Substitutions in a minibinder against hydrogenase assembly protein HupF

The target is HupF from Betaproteobacteria: MCLSIPMQIVELEGEGDFAWVERGEGEHFRRERVNMMLLGPQPVGTWILASLGLAKEVVEEDERRLIEDALAALAESLDGDYDPARHFADLNRH

The starting design is a helical minibinder of 65 residues: SPEELEEEFIEALKGWENGDPDAEERLVEVIRRMSPEEVRRALRKGFPDFPDDLIDILVNILRPQ

Co-folded model of the target and the binder:
Amino acid sequence: MCLSIPMQIVELEGEGDFAWVERGEGEHFRRERVNMMLLGPQPVGTWILASLGLAKEVVEEDERRLIEDALAALAESLDGDYDPARHFADLNRH
Amino acid sequence: SPEELEEEFIEALKGWENGDPDAEERLVEVIRRMSPEEVRRALRKGFPDFPDDLIDILVNILRPQ
Repeated sequence: MCLSIPMQIVELEGEGDFAWVERGEGEHFRRERVNMMLLGPQPVGTWILASLGLAKEVVEEDERRLIEDALAALAESLDGDYDPARHFADLNRH
Repeated sequence: SPEELEEEFIEALKGWENGDPDAEERLVEVIRRMSPEEVRRALRKGFPDFPDDLIDILVNILRPQ
């Protein structure tokens, strides 16, 4: 089981059968080569979810925002800085 | 013990969020030993202020076997 987090296409190989995807910066920078078989070629700048080196789906902006907010909430909670009002106004809470 | 597994999960999660490359492998190995319901329970216990929708997103990211 590999973790599925958003990564951005920065470079295509050949006719787009493979792509290089990146996430983060500095010491947290990640770069991977992914197989595009399931999605077909996608433009540079597209955000995708990949698992085990296979791109599985394109991540729409709204979905990416939710995933990134969840990851940010997790990081903030682990650091002791979590504020639920900042992260969950859009989750239809009562 | 279940409590020891939950603590191991949280520790690995901290390392992963800090960008520790060893922590991702450890996190994946801990999650392999957990059901989806065990991951959800550990998240609820470790993050009691998270609403259910956030817990659901995190479970999908982690994708326990």

The site centres on a largely hydrophobic target helix carrying Ile67, Ala70, Leu71, Leu74, Ser77 and Leu78. It also takes in the target's Tyr82 and Phe88, its N-terminal stretch from Met1 to Ile5, and a strand bearing Arg30 and Glu32.

Every gain, loss or lack of change described here is a computational estimate, as is every structure, and none is measured. Each round makes one or two substitutions in the best binder so far, called the template, which stays the same unless a variant improves on it.

What happens in the first round, when the binder's Glu17 changes to Asn? The glutamate, in helix 1, lies against the target's Leu74, Ala75 and Leu78. The substitution is predicted to strengthen binding greatly, and this variant becomes the template. Asn17 keeps the Ala75 and Leu78 contacts and hydrogen bonds to the target's Asp79, while its backbone bonds to the target's His28 and Arg30. A neutral amide probably suits this spot because it can donate a hydrogen bond to an aspartate that glutamate would tend to repel.

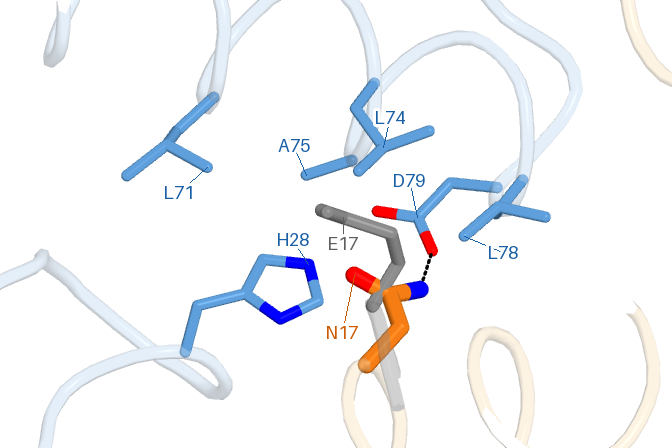
Glu17 to Asn, with the old side chain in gray, the new one in orange, and target residues including His28, Leu78 and Asp79 in blue. In every panel, a dashed line is a polar contact in that particular model; a bond that most other predictions lack is treated as absent in the text.

What does Leu13 to Arg do in the same helix? The leucine rests on the target's Leu74. The modelled interaction gets much weaker, and the binder can no longer be placed reliably. The likely difficulty is a long, charged side chain facing a hydrophobic surface.

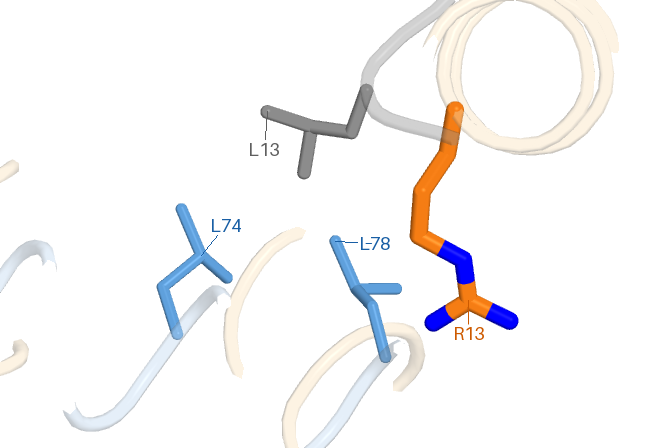
Leu13 to Arg, laid onto the template's pose beside the target's Leu74 and Leu78.

How do Glu24 to Lys and Leu58 to Ile fare together? Glu24, in helix 2, touches the target's Leu3 and Leu52 and hydrogen bonds to the Leu52 backbone, despite the like charge of the target's Glu32 nearby. Leu58, in helix 4, sits on the target's Ala70 and Leu74. Predicted binding weakens sharply. Lys24 keeps only Leu3 as a packing partner and approaches the target's positive Arg30, while Ile58 hardly reaches its neighbours. Repulsion and looser packing could each contribute.

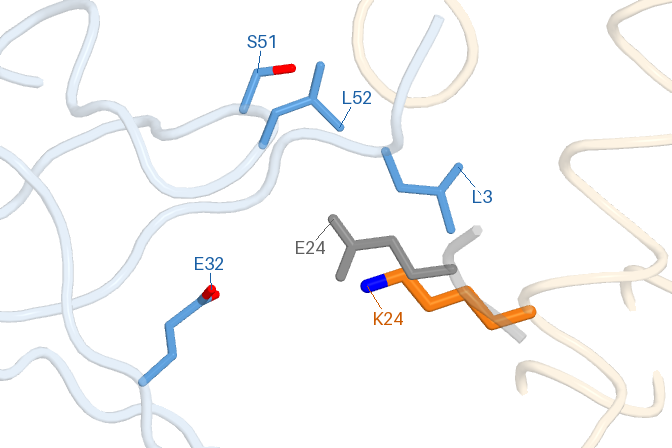
Glu24 to Lys among the target's Leu3, Glu32, Ser51 and Leu52.

What about Phe47 to Trp with Leu58 to Val? Phe47, in a binder loop, covers the target's Leu74, Ser77 and Leu78, and Leu58 meets its Ala70 and Leu74. The pair is predicted to weaken binding greatly. The binder shifts, Trp47 hydrogen bonds to the Ser77 backbone but leaves Leu74, and Val58 only grazes the target helix. Poorer coverage of Leu74 is a plausible cause, and both substitutions are involved in it.

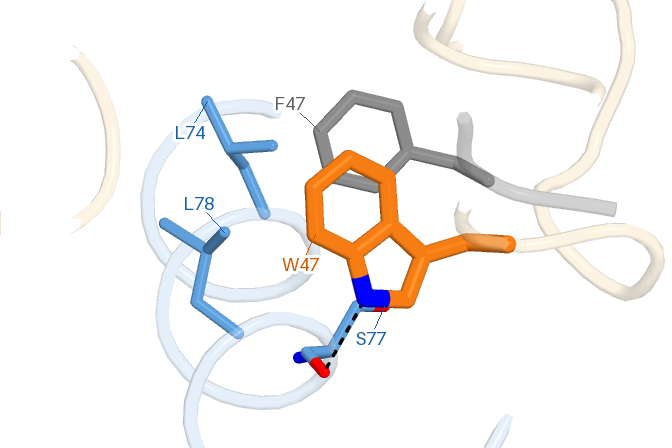
Phe47 to Trp beside the target's Leu74, Ser77 and Leu78.

Does a charge reversal, Asp53 to Arg, make a difference? This helix 4 aspartate just brushes the target's Leu91. The modelled interaction stays about the same, so the template keeps Asp53. Arginine does settle against Leu91, but the position is probably too peripheral for that contact or its charge to matter much.

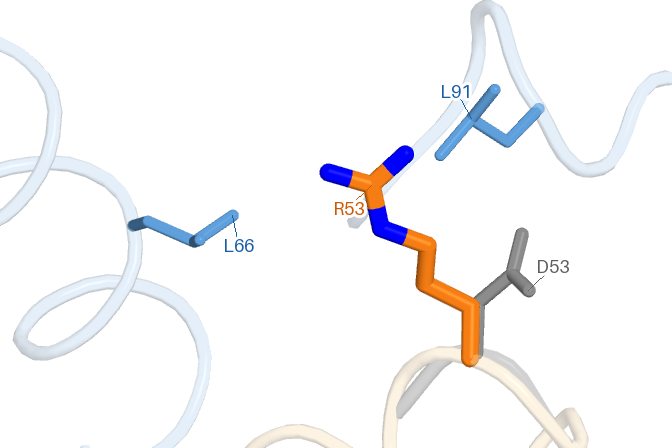
Asp53 to Arg near the target's Leu66 and Leu91.

What follows from Val28 to Phe with Ile57 to Thr? Val28, in helix 2, fits against the target's Cys2, Leu3 and Leu52, and Ile57, in helix 4, against its Leu66, Ala70 and Phe88. Binding is predicted to be far weaker. Phe28 trades Leu3 for the target's Met1, Thr57 loses Phe88, and the binder's Trp16 leaves the target's Ile5 and Arg23. The bulky ring may disturb the fit around the target's N-terminus, though this round cannot separate the two substitutions.

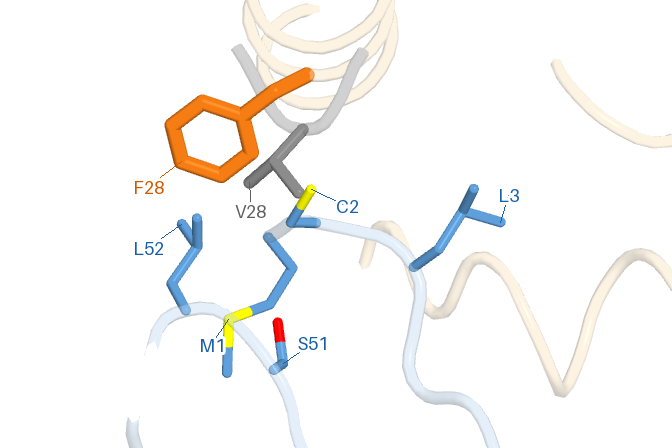
Val28 to Phe with the target's Met1, Cys2, Leu3 and Leu52.

How does the template respond to Asn17 to Thr and Phe50 to His? Asn17 makes hydrogen bonds with the target's His28, Arg30 and Asp79, while the loop residue Phe50 lies on its Leu74, Ser77 and Tyr82. The modelled interaction becomes much weaker. Thr17 still touches the target helix but makes none of those bonds, and His50 hydrogen bonds to Ser77 while losing Leu74. The variant seems to give up a polar anchor and a hydrophobic contact at once.

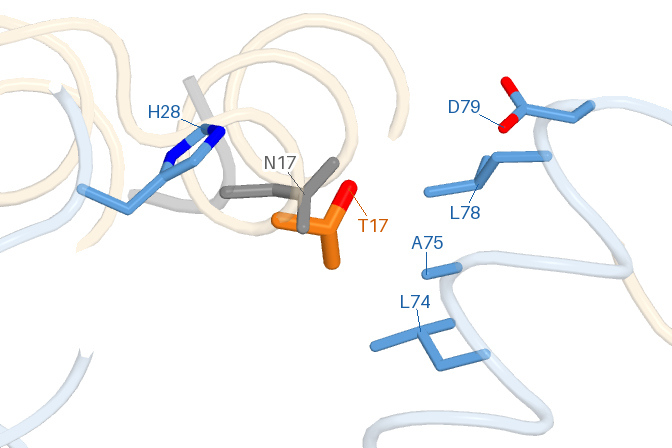
Asn17 to Thr near the target's His28, Ala75, Leu78 and Asp79.

What comes of Leu58 to Tyr with Pro64 to Ile? Leu58 faces the target's Ala70 and Leu74, and Pro64, in the binder's tail, touches its Met1 and Cys2. These substitutions are predicted to weaken binding severely. No dependable bound arrangement emerges, so contacts cannot explain the result. One possibility is that tyrosine is too large for the space between the helices.

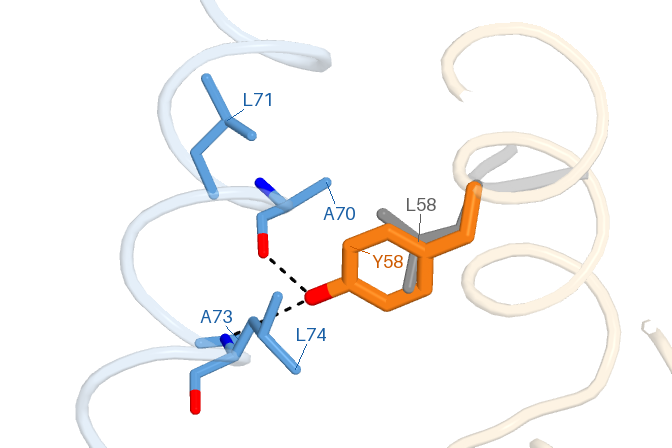
Leu58 to Tyr with the target's Ala70, Leu71, Ala73 and Leu74.

What if Leu13 to Arg comes with Ile61 to Leu? Leu13 contacts the target's Leu74. Ile61, in helix 4, rests on the target's Ile67 and Leu71 and forms backbone-to-backbone hydrogen bonds with its Leu3 and Ser4. The modelled interaction is far weaker, and the binder's position is uncertain. Arg13 has this effect alone, so little can be inferred about Leu61.

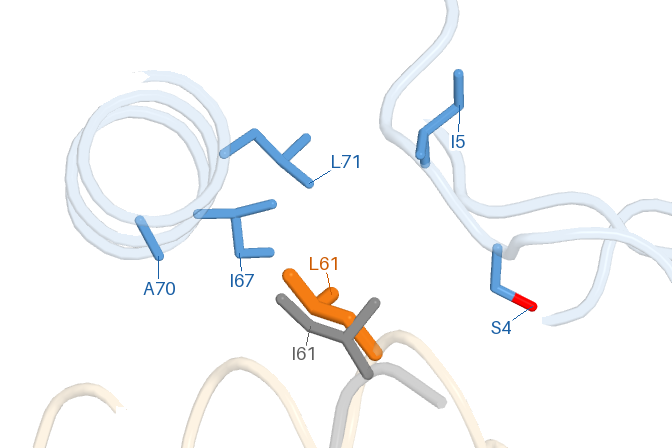
Ile61 to Leu among the target's Ser4, Ile5, Ile67 and Leu71.

How does Glu24 to Lys behave alongside Asp53 to Phe? Glu24 bonds to the backbone of the target's Leu52, and Asp53 skims its Leu91. This round is predicted to weaken binding. Lys24 now forms a salt bridge with the target's Glu32, and Phe53 lies against its Phe88 and Leu91. These additions may fail to make up for the lost Leu52 contacts and the lost bond from the binder's Asn17 to the target's Arg30.

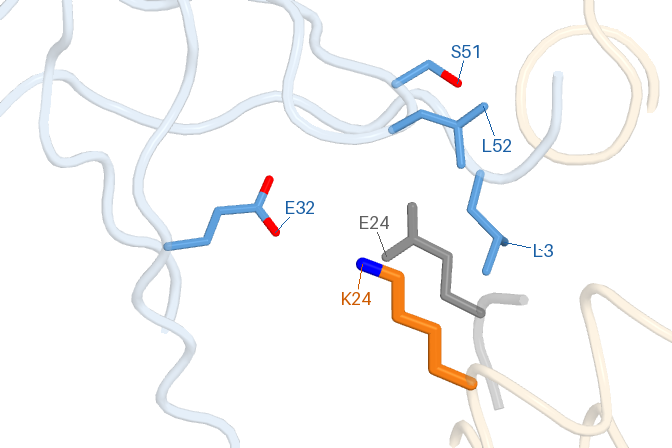
Glu24 to Lys beside the target's Leu3, Glu32 and Leu52.

What does Phe50 to His do by itself? The phenyl ring contacts the target's Leu74, Ser77 and Tyr82. The modelled interaction gets weaker. His50 keeps Tyr82 and hydrogen bonds to Ser77 but again loses Leu74, suggesting that hydrophobic coverage is worth more here than a polar bond. The larger drop when Thr17 accompanies it implies that replacing Asn17 has its own cost.

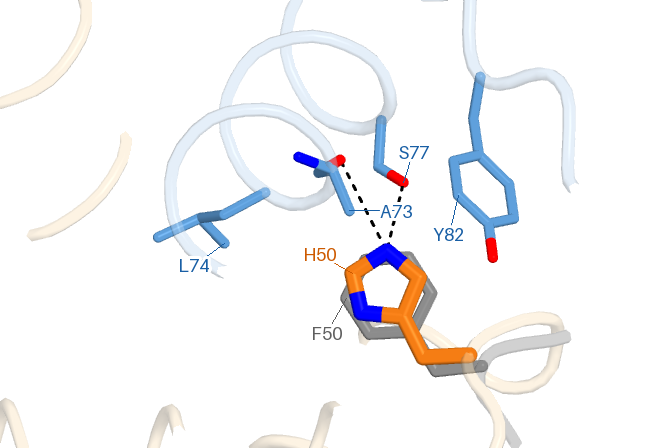
Phe50 to His with the target's Ala73, Leu74, Ser77 and Tyr82.

What happens when helix 2 takes both Glu24 to Asn and Val28 to Leu? Both original residues touch the target's Leu3 and Leu52, and Val28 also meets its Cys2. Predicted binding weakens by a wide margin. Asn24 makes only glancing contact, Leu28 lies on the target's Met1 and Cys2, and the binder's Trp16 loses the target's Ile5, Arg23 and Leu71. Neither new residue holds Leu52, which may loosen this whole side of the interface.

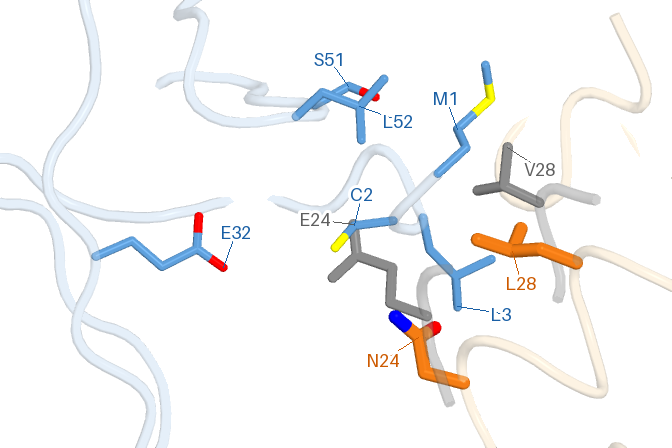
Glu24 to Asn and Val28 to Leu near the target's Met1, Cys2, Leu3 and Leu52.

What is the effect of Leu62 to Gln? This helix 4 leucine shares a backbone hydrogen bond with the target's Leu3. The substitution is predicted to weaken binding greatly. Gln62 lacks that bond and scarcely meets the target's first three residues, and the binder's Glu24 also loses Leu3. Although the bond involves only main-chain atoms, the leucine side chain probably helps to position them.

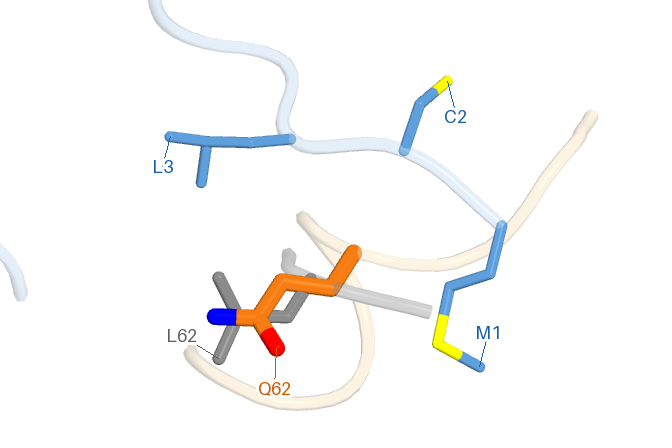
Leu62 to Gln beside the target's Met1, Cys2 and Leu3.

And Pro64 to Asn, two residues along? The proline sits against the target's Met1 and Cys2. Predicted binding is essentially unchanged, and the substitution is not kept. Asn64 retains only a faint touch on Met1, so the proline's packing appears to contribute little.

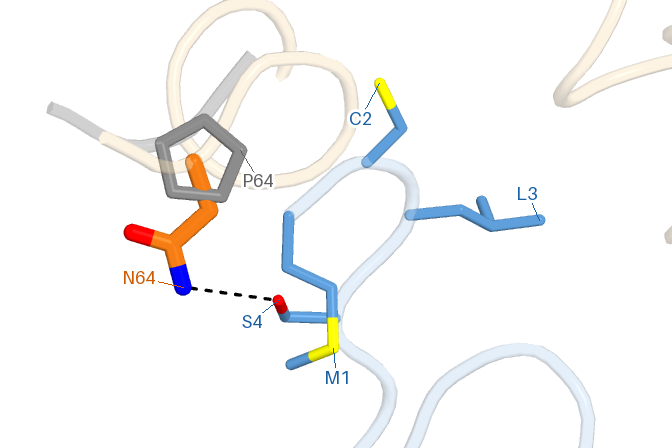
Pro64 to Asn near the target's Met1 through Ser4.

Does Asn18 to Ala alter anything? This helix 1 asparagine is only just in contact with the target's Arg30. The modelled interaction holds about level, and the template keeps Asn18. Alanine makes the same marginal contact, which suggests that the amide does little here, unlike its neighbour at position 17.

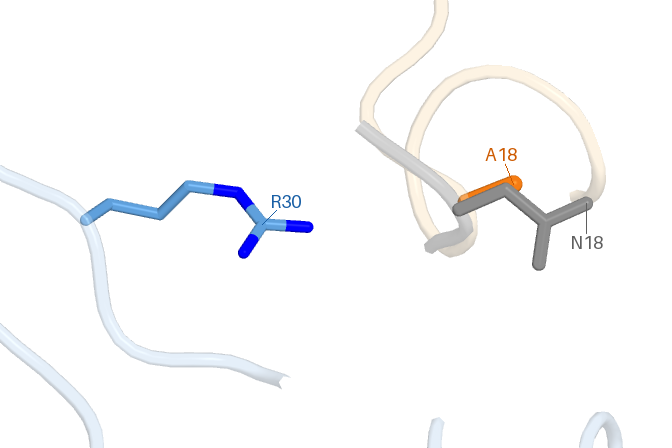
Asn18 to Ala beside the target's Arg30.

How does helix 4 fare with Ile57 to Thr and Ile61 to Val? Ile57 touches the target's Leu66, Ala70 and Phe88, while Ile61 meets its Ile67 and Leu71 and bonds to the backbone of its Leu3 and Ser4. The pair is predicted to strengthen binding, and both substitutions enter the template. Thr57 exchanges Leu66 for Ile67, and Val61 keeps Ile67 and the Ser4 bond. Smaller beta-branched side chains may let the helix seat more comfortably, but the contacts do not clearly explain the gain, and neither substitution can be credited alone.

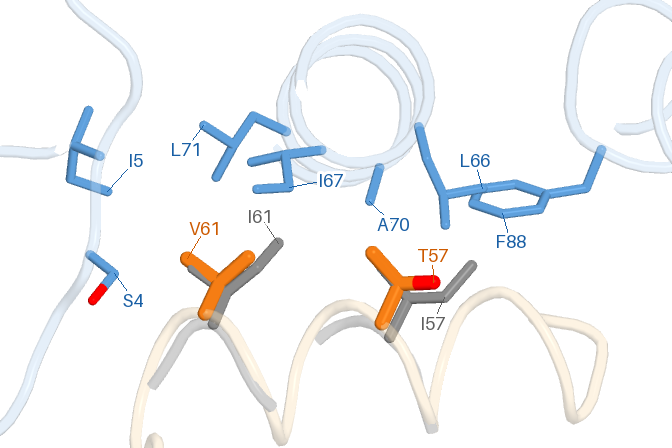
Ile57 to Thr and Ile61 to Val with the target's Ser4, Ile67, Ala70 and Phe88.

What does Phe50 to His do in this new template? Here the phenylalanine covers the target's Ala73, Leu74, Ser77 and Tyr82. The modelled interaction gets much weaker. As in both earlier rounds with His50, a hydrogen bond to Ser77 appears and the Leu74 contact disappears, supporting the inference that this position needs a nonpolar ring.

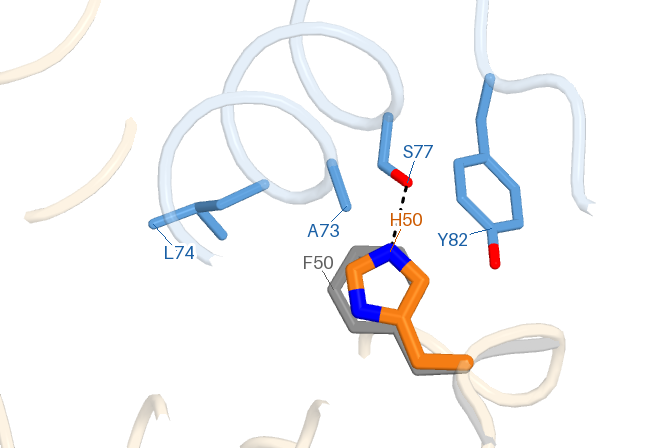
Phe50 to His among the target's Ala73, Leu74, Ser77 and Tyr82.

What about Leu27 to Tyr in helix 2? The leucine lies at the edge of contact with the target's Leu3. Binding is predicted to weaken sharply. Tyr27 does pack against Leu3, but the binder's Trp16 loses the target's Ile5 and Leu71 and its backbone bond to Arg30. The larger ring seems to gain a local contact by displacing more useful ones.

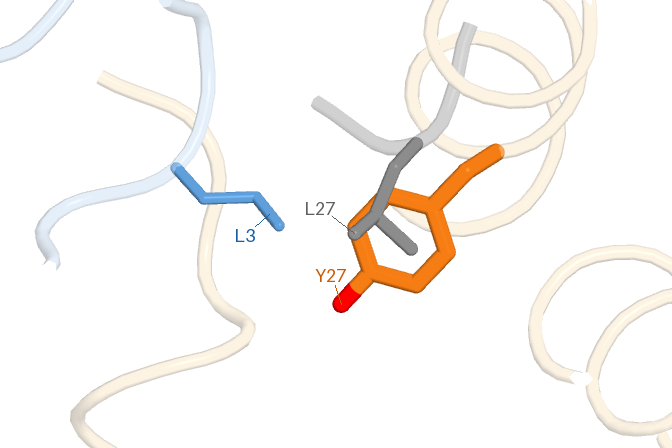
Leu27 to Tyr beside the target's Leu3.

What results from Trp16 to Tyr with Leu54 to Gly? Trp16, in helix 1, spans the target's Ile5, Arg23 and Leu71 and bonds through its backbone to Arg30. Leu54, in helix 4, rests on the target's Ala70, Ala73 and Phe88. The modelled interaction gets weaker. Both replacements make only light contact, and the binder's Asn17 loses its backbone bonds to the target's His28 and Arg30. Reduced hydrophobic bulk at either position could account for the drop.

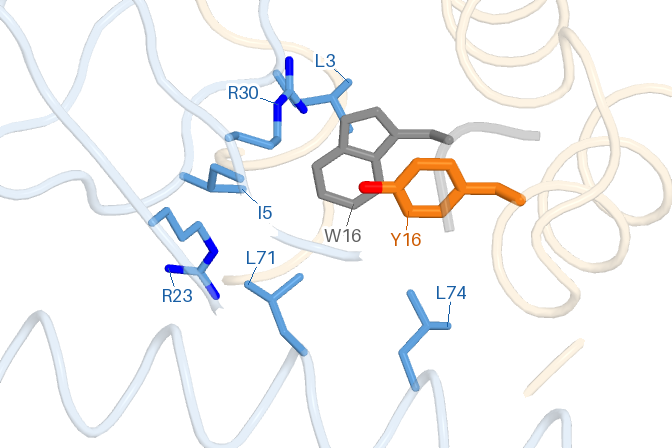
Trp16 to Tyr near the target's Ile5, Arg23, Arg30 and Leu71.

The best design overall carries Glu17 to Asn, Ile57 to Thr and Ile61 to Val. Its interface is modelled with confidence, and it is predicted to bind far more strongly than the starting design.

Its sequence is: SPEELEEEFIEALKGWNNGDPDAEERLVEVIRRMSPEEVRRALRKGFPDFPDDLIDTLVNVLRPQ

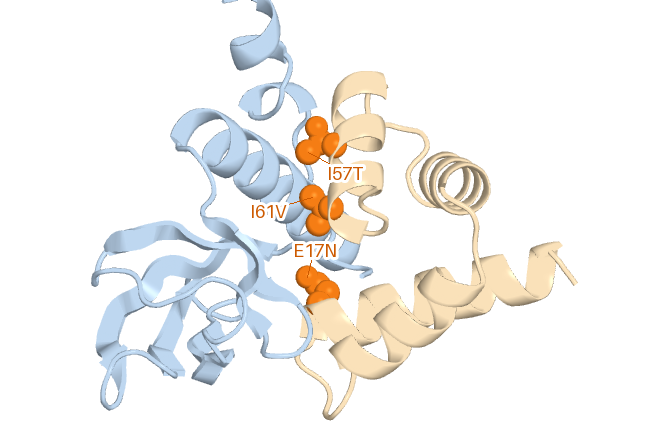
The whole final complex, with the target in pale blue, the binder in pale orange and the side chains that differ from the start as orange spheres.

What, then, does this target want from a binder? The predictions favor hydrophobic coverage of the target helix, with the binder's Leu13, Phe47, Phe50 and Leu58 gathered around the target's Leu74, and the binder's Leu54 and Trp16 extending that surface. They favor a small neutral amide at binder position 17, where it can reach the target's Asp79, and the compact pair Thr57 and Val61 against the target's Ile67. Around the target's N-terminus and Leu52, they favor keeping the binder's Glu24, Leu27 and Val28, along with the backbone hydrogen bonds of Val61 and Leu62.

The clearest things to avoid, going by single substitutions, are arginine at binder position 13, polar replacements at 50 and 62, and a bulky ring at 27. Changes at 16, 24, 28, 47, 54 and 58 also look unfavorable, though that evidence comes only from pairs. Positions 18, 53 and 64 each tolerate a substitution with no predicted gain. Across the site, the predictions favor preserving the existing fit over adding one new contact at its expense.